# Fitting a minibinder to an FMN reductase-like protein

A tyrosine sits on one of this target's helices, offering a broad ring for a binder to lean against. Nearby lie a strand and a mix of charged and greasy side chains. The target is an NADPH-dependent FMN reductase-like domain-containing protein, and our minibinder has 70 residues.

Target sequence: MRKILGIMGSPRKNGNTHTLISKVFEGAIQQGAETEMVLLSYMNINECDGCHVCWKGEKCNKNDDMNLIYPKIIDSDIVIFGTPVYWYAPTGLMKLLIDRLVFFNSSKNRAKIKGKKGVLVVPFEEEGIDTAELTVKMFEKSLNYLEMPLIEVLLVPGVTKRGEVSERKDIMEKCYNLGKALVN

Starting binder: MTLEERLARAYERARGSRRIRAFFDRAFVGLIVIPPSRFSDEEKRELLEALEAGDDERFFELFKEFFDAF

Predicted starting complex, target first:
């Protein structure tokens, strides 16, 4: 059974990021997948301080909600990262998570995630696709380094209002079909 | 054990429940991960009581009520 984890970096419940990932999940569930959503805005995630304790052992010294997230990543086959574009980059919430993935740099922890697939979903306000270029590149390099290849990128320009993407029939169909394809 | 720790353990056992998963799939398109600390002490007690009683429908209805209020 395929397990898909969504990590939502947007601060807004029921916003465009949430709506896009949920539609991808609908397609995946239709094909028999199990899905889970992590809403980073409800998590207590401290910034990484570079102590490298996780490189010498199996755990991070910070006792926060990353303790919930690490097992979810390890247990999934596919991780969908969802973030709007904030100043040409992912949200601060998403960046906090990404910095904590240094946990997977030791050979023992890397072995737990090597070969999982990454998917990126990025709604944003501006019409130009180039607004998301740096965000996409950052994820591509980061996930490639982690040996979690980024296999799909969904950019959704020109959306502003909460939940607006649900009115975009072509985008909703694209998300649903992506979800089906991720399981097959 | 703290109330948070008790709820976390009870929730992990319940997540394997096909009934609970079916409720979540219909309402939220899959499971939603919420840290126990995000719930108030009263909310934690109500969720825990439902889980310990094996009342999956009541657990889900309480979860949805509390999550919708966030």
């Amino acid at each position: 059974m395929r397990k898909i984890l969504g990590i939502m970096g947007s601060p807004r419940k029921n916003g465009n990021t949430h709506t896009l990932i949920s539609k991808v999940f609908e397609g995946a569930i239709q094909q028999g997948a199990e899905t889970e959503m992590v809403l980073l805005s409800y998590m207590n995630i401290n910034e990484c301080d570079g102590c490298h304790v996780c490189w010498k052992g199996e755990k991070c010294n910070k006792n926060d909600d990353m303790n919930l997230i690490y097992p979810k990543i390890i247990d999934s086959d596919i991780v969908i990262f969802g973030t709007p574009v904030y100043w040409y980059a992912p949200t601060g919430l998403m960046k906090l998570l990404i910095d904590r993935l240094v946990f997977f740099n030791s050979s023992k922890n890397r072995a737990k995630i090597k070969g999982k697939k990454g998917v990126l979903v990025v709604p944003f306000e501006e019409e130009g696709i180039d607004t998301a270029e740096l965000t996409v590149k950052m994820f591509e390099k980061s996930l490639n380094y982690l040996e979690m290849p980024l296999i799909e990128v969904l950019l959704v320009p020109g959306v502003t209002k909460r939940g607006e993407v649900s009115e975009r029939k072509d985008i909703m169909e694209k998300c649903y079909n992506l979800g089906k394809a991720l399981v097959n | 054990m703290t109330l948070e720790e008790r709820l976390a353990r009870a929730y992990e056992r319940a997540r394997g429940s096909r009934r609970i998963r079916a409720f979540f799939d219909r309402a939220f398109v899959g499971l939603i991960v919420i840290p126990p600390s995000r719930f108030s002490d009263e909310e934690k007690r109500e969720l825990l009581e439902a889980l310990e009683a094996g009342d999956d429908e009541r657990f889900f209805e309480l979860f949805k009520e509390f999550f919708d209020a966030f």

All structures here are models, and every effect on binding is computed from them rather than measured. Each step makes substitutions in the baseline, the best binder so far.

## Step 1: A22E, A27E, V29S, F70L

The binder's A22 and A27, in helix 2, make no lasting target contact. Its loop residue V29 rests against the target's F25 and E26 and hydrogen-bonds through the backbone to T35, while F70 leans on the target's tyrosine, Y42.

Together, the substitutions are predicted to stabilize the complex and become the baseline. S29 keeps the T35 bond but now touches the target's S22, L70 stays on Y42, and neither glutamate engages. The binder's P35 gains the target's L68, while its R21 loses a salt bridge to E34 and its F67 loses L39. No single substitution can take the credit.

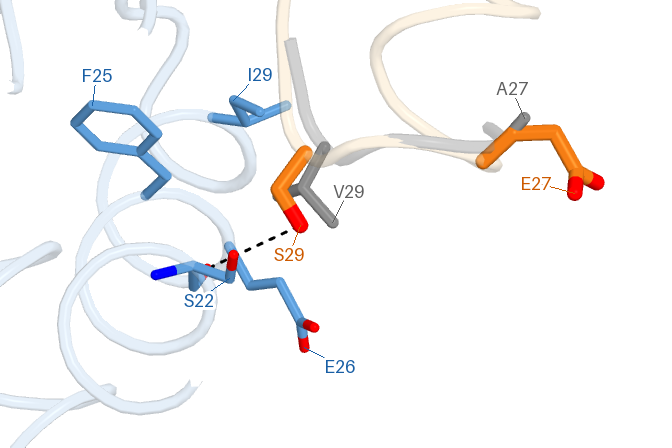
V29S and A27E near the target's S22, F25, E26 and I29, with old side chains gray, new ones orange and target residues blue. These views use one predicted model apiece and draw its polar contacts as dashes; the description keeps to bonds found in a majority of the models.

## Step 2: L31I

The binder's L31 lies in a loop alongside the target's strand, forming backbone hydrogen bonds with T35 and M37 and touching E36.

Isoleucine is predicted to stabilize the complex greatly, so it carries forward. Its contacts match leucine's, though the binder's R21 regains its bridge to E34. Isoleucine branches close to the backbone and favors extended conformations, which may hold the loop ready to pair with the strand.

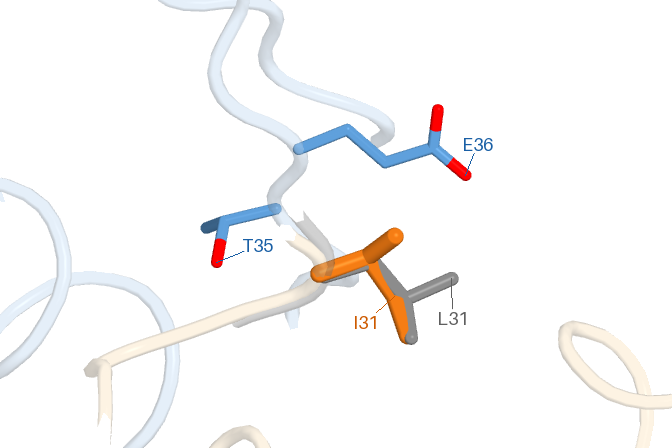
L31I beside the target's T35 and E36.

## Step 3: E12Y, R38H, F67L, L70V

E12, in the binder's helix 1, forms a salt bridge with the target's K72. R38, F67 and L70 all touch the target's Y42, and F67 also meets K13.

Strong destabilization is predicted, and the baseline stays. The variant has no reliable modelled position on the target, so its contacts are unknown. Losing the bridge or disturbing the cluster around Y42 could each contribute.

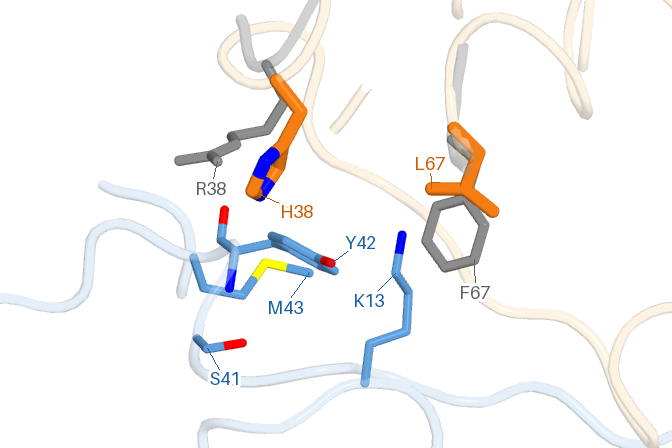
F67L and R38H, overlaid on the baseline's pose, near the target's K13, S41, Y42 and M43.

## Step 4: E12K

This substitution reverses the charge of the binder's E12, the partner of the target's K72.

That alone is predicted to destabilize the complex severely, and it is dropped. No trustworthy pose emerges, but the likely explanation is that an attraction has become a repulsion between lysines.

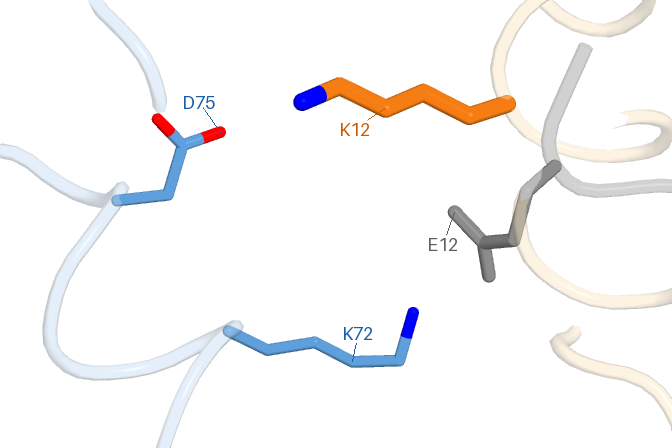
E12K with the target's K72 and D75.

## Step 5: E12W, R21Y, S29V, L70W

In the baseline, E12 bridges to the target's K72 and R21 to its E34 and E36. S29 meets the target's S22 and T35, and L70 its Y42.

The set is predicted to be highly destabilizing and is discarded. Placement is again uncertain. Tryptophan, like tyrosine and lysine, cannot supply a negative charge at position 12, a plausible common cause, though the other substitutions may matter too.

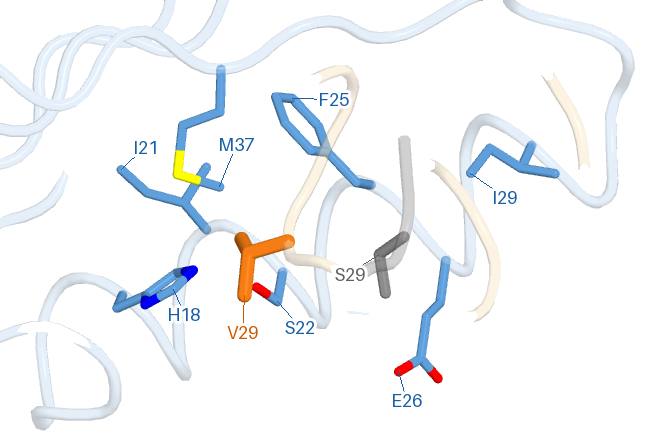
S29V, overlaid on the baseline's pose, near target residues including S22, F25 and E26.

## Step 6: S29G

The binder's S29 touches the target's S22 and makes a backbone hydrogen bond to T35.

Removing its side chain is predicted to destabilize the complex sharply, so serine stays. G29 only grazes the target's S22, F25, I29 and T35. Next to the binder's existing G30, another glycine probably leaves the loop too floppy.

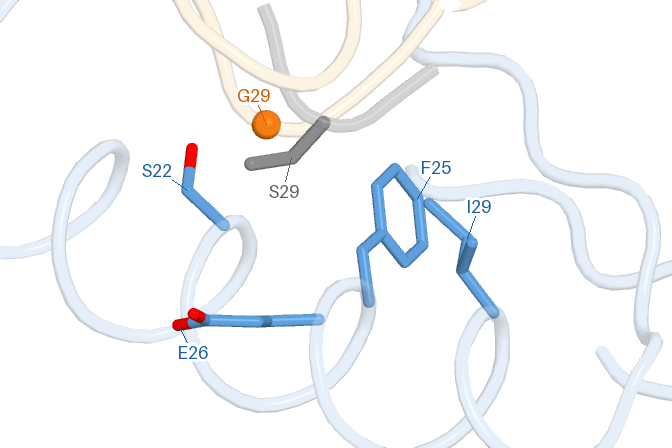
S29G near the target's S22, F25, E26 and I29.

## Step 7: I31G, I32F

The binder's I31 pairs with the target's strand at T35 and M37, while its neighbor I32 just brushes M37 and L39.

The prediction is a large destabilization, and neither substitution is kept. F32 does settle against the target's L39, but G31 loses the backbone bonds. Along the loop, V33 loses its packing with M37, and I34 and P35 leave Y42. Glycine's flexibility may loosen the whole segment, though the bulkier ring could also displace it.

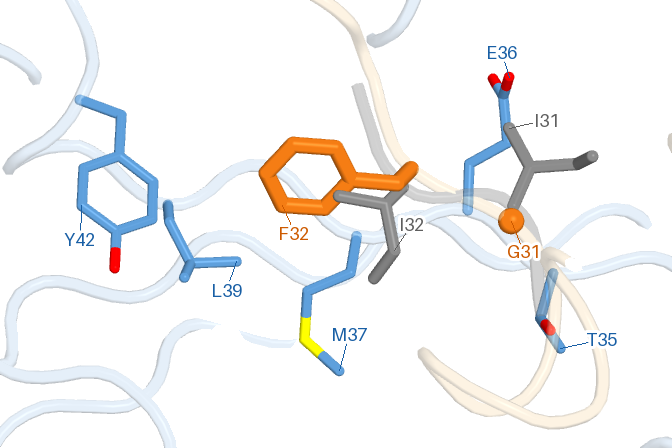
I31G and I32F along the target's T35, E36, M37, L39 and Y42.

## Step 8: R21I, D25E

Both positions lie in the binder's helix 2. R21 forms salt bridges with the target's E34 and E36, and D25 rests against its I29.

Predicted stability is essentially unchanged, and the baseline stands. I21 makes no lasting contact, while E25 still touches I29. The binder's S29 gains a hydrogen bond to E26, and its V33 loses M43. The arginine's bridges seem dispensable, unless other changes offset their loss.

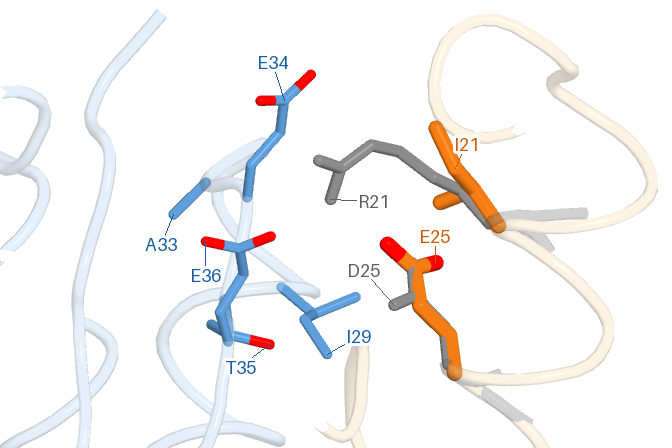
R21I and D25E near the target's I29 and A33 through E36.

## Step 9: D25N, R38Q

The binder's D25 touches the target's I29, and its loop residue R38 lies against Y42.

This pair is predicted to stabilize the complex, giving a new baseline. N25 keeps the I29 contact, and Q38 adds a hydrogen bond to Y42's backbone while still leaning on it, although V33 loses M43. The new bond may help, as may removing a charge beside the greasy I29; the step cannot separate them.

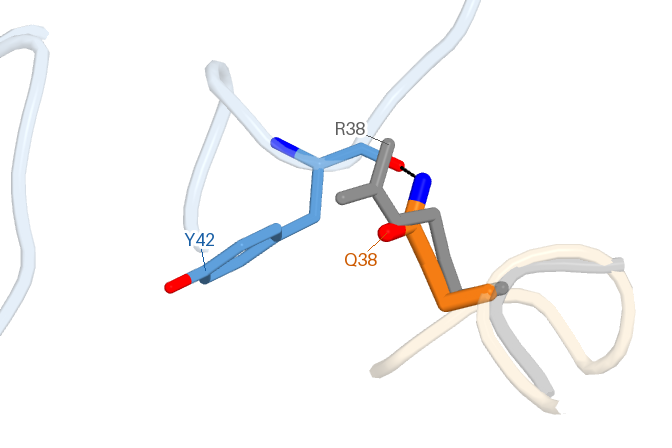
R38Q beside the target's Y42.

## Step 10: D41E

D41, in the binder's helix 3, has no consistent contact with the target.

The substitution is predicted to leave stability about where it was, and is not adopted. E41 makes no lasting contact either, as might be expected of a similar acid away from the interface.

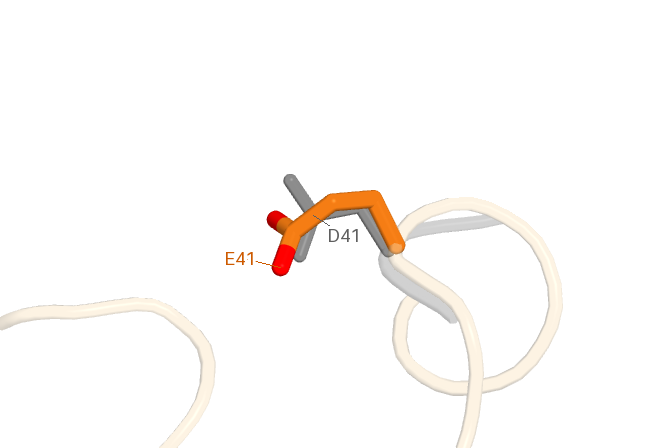
D41E, with no target residue close enough to show.

## Step 11: V33A, F67L

The binder's V33 bonds to the backbone of the target's M37 and nestles among M37, V38 and K72. F67, in helix 4, covers the target's K13 and L39.

Shrinking both is predicted to destabilize the complex substantially, so the originals remain. A33 keeps the backbone bond but loses its packing with M37, and L67 only skims K13 and Y42. Lost hydrophobic contact at either site could be responsible.

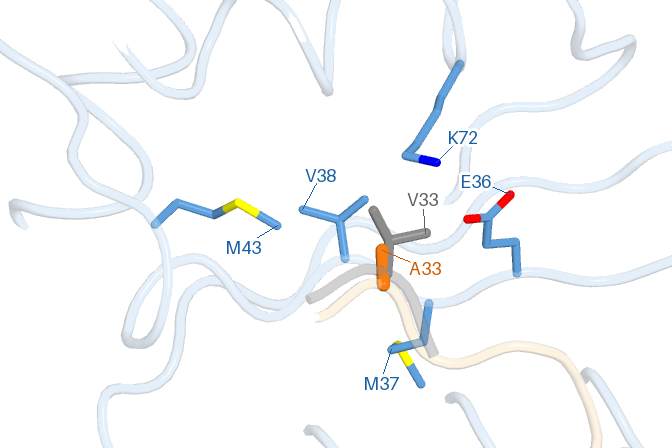
V33A among the target's E36, M37, V38, M43 and K72.

## Step 12: I31L, I34M, Q38F, F67I

The binder's I31 pairs with the target's T35 and M37. I34 and Q38 meet the target's Y42, and F67 its K13 and L39.

A steep destabilization is predicted, leaving the baseline in place. L31 lacks the T35 bond, M34 leaves Y42, and F38 touches Y42 without glutamine's hydrogen bond. I67 shifts onto Y42 and bonds to its backbone. Reversing step 2 is a likely contributor, but it is not isolated here.

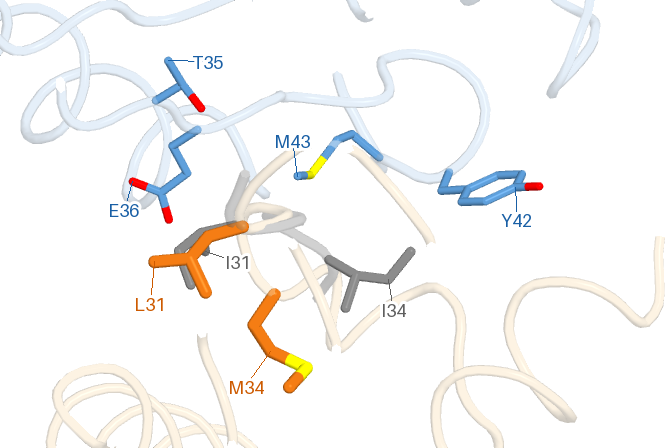
I31L and I34M near the target's T35, E36, Y42 and M43.

## Step 13: S29M, G30N, Q38Y, F67E

The binder's S29 bonds to the target's T35, and G30 grazes I29 and T35. Q38 holds the target's Y42, while F67 covers K13 and L39.

These substitutions are predicted to destabilize the complex heavily and are set aside. Without a dependable pose, explanations are tentative: larger residues may crowd the loop, and glutamate is a poor match for the target's greasy L39.

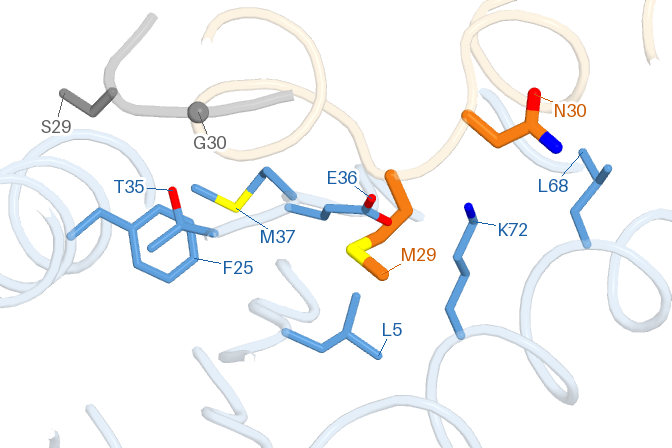
S29M and G30N, overlaid on the baseline's pose, with target residues including F25, T35, E36 and M37.

## Step 14: G30R, I31H, P35R, L70D

The binder's G30 and I31 run along the target's strand. P35 sits among the target's Y42, M43, D65 and L68, and L70 touches Y42 and bonds through the backbone to K13.

Here the complex is predicted to be far less stable, so nothing carries forward. The model cannot place the variant with confidence. Putting polar or charged groups at several hydrophobic contacts plausibly spoils the fit.

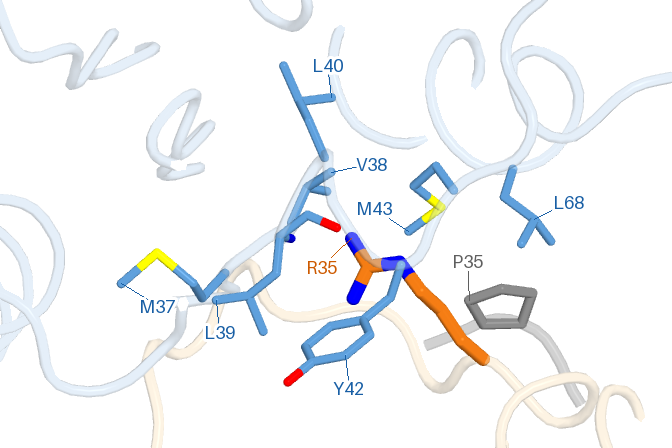
P35R, overlaid on the baseline's pose, near target residues including Y42, M43 and L68.

## Step 15: A8L, Y11M, F23L, E61A

None of these binder residues holds a lasting target contact. A8 and Y11 are in helix 1, F23 in helix 2 and E61 in helix 4.

The combination is predicted to stabilize the complex and is kept. L8 now reaches the target's L68, and the binder's V33 regains M43. The leucine pairing is an appealing explanation, but the other substitutions, though still out of contact, could help by adjusting the binder's fold.

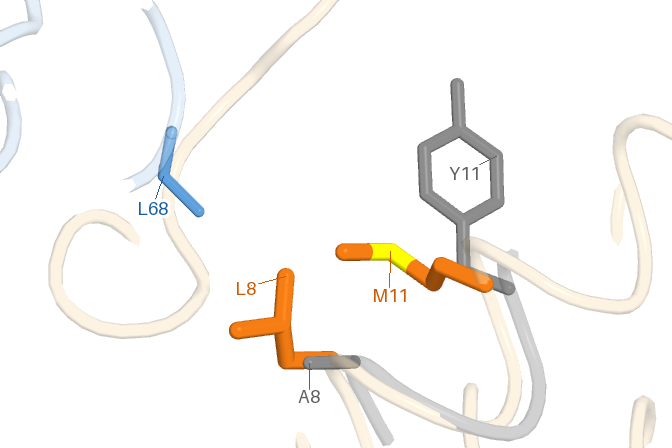
A8L and Y11M with the target's L68.

## What this target wants

The best design comes from step 15 and combines the substitutions of steps 1, 2, 9 and 15. Its interface is modelled with confidence, and its complex is predicted to be much more stable than the starting one.

Final binder: MTLEERLLRAMERARGSRRIRELFNREFSGIIVIPPSQFSDEEKRELLEALEAGDDERFFALFKEFFDAL

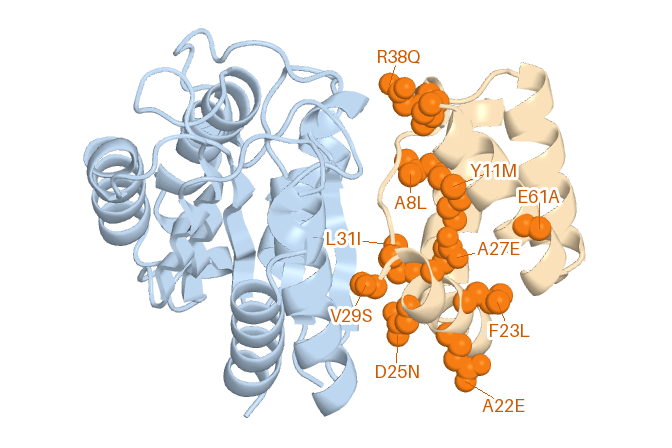
The final complex, with the target pale blue, the binder pale orange and side chains that differ from the start as orange spheres.

The predictions favor a binder loop that pairs with the target's strand at T35 and M37, with isoleucine over leucine at binder position 31 and serine over glycine at 29. They also favor an acid at position 12, facing the target's K72. These preferences rest on single substitutions.

Evidence from grouped substitutions is less direct. It favors hydrophobic V33 against the target's M37 and V38, and I34, P35 and L70 around its Y42, with Q38 bonding to that tyrosine's backbone. An aromatic F67 covers the target's K13 and L39, and L8 reaches its L68. Binder positions 21, 25 and 41 look more forgiving.

The predictions argue against a positive charge facing K72 and extra glycines in the pairing loop. More tentatively, they discourage shrinking the hydrophobic contacts or replacing them with charged side chains.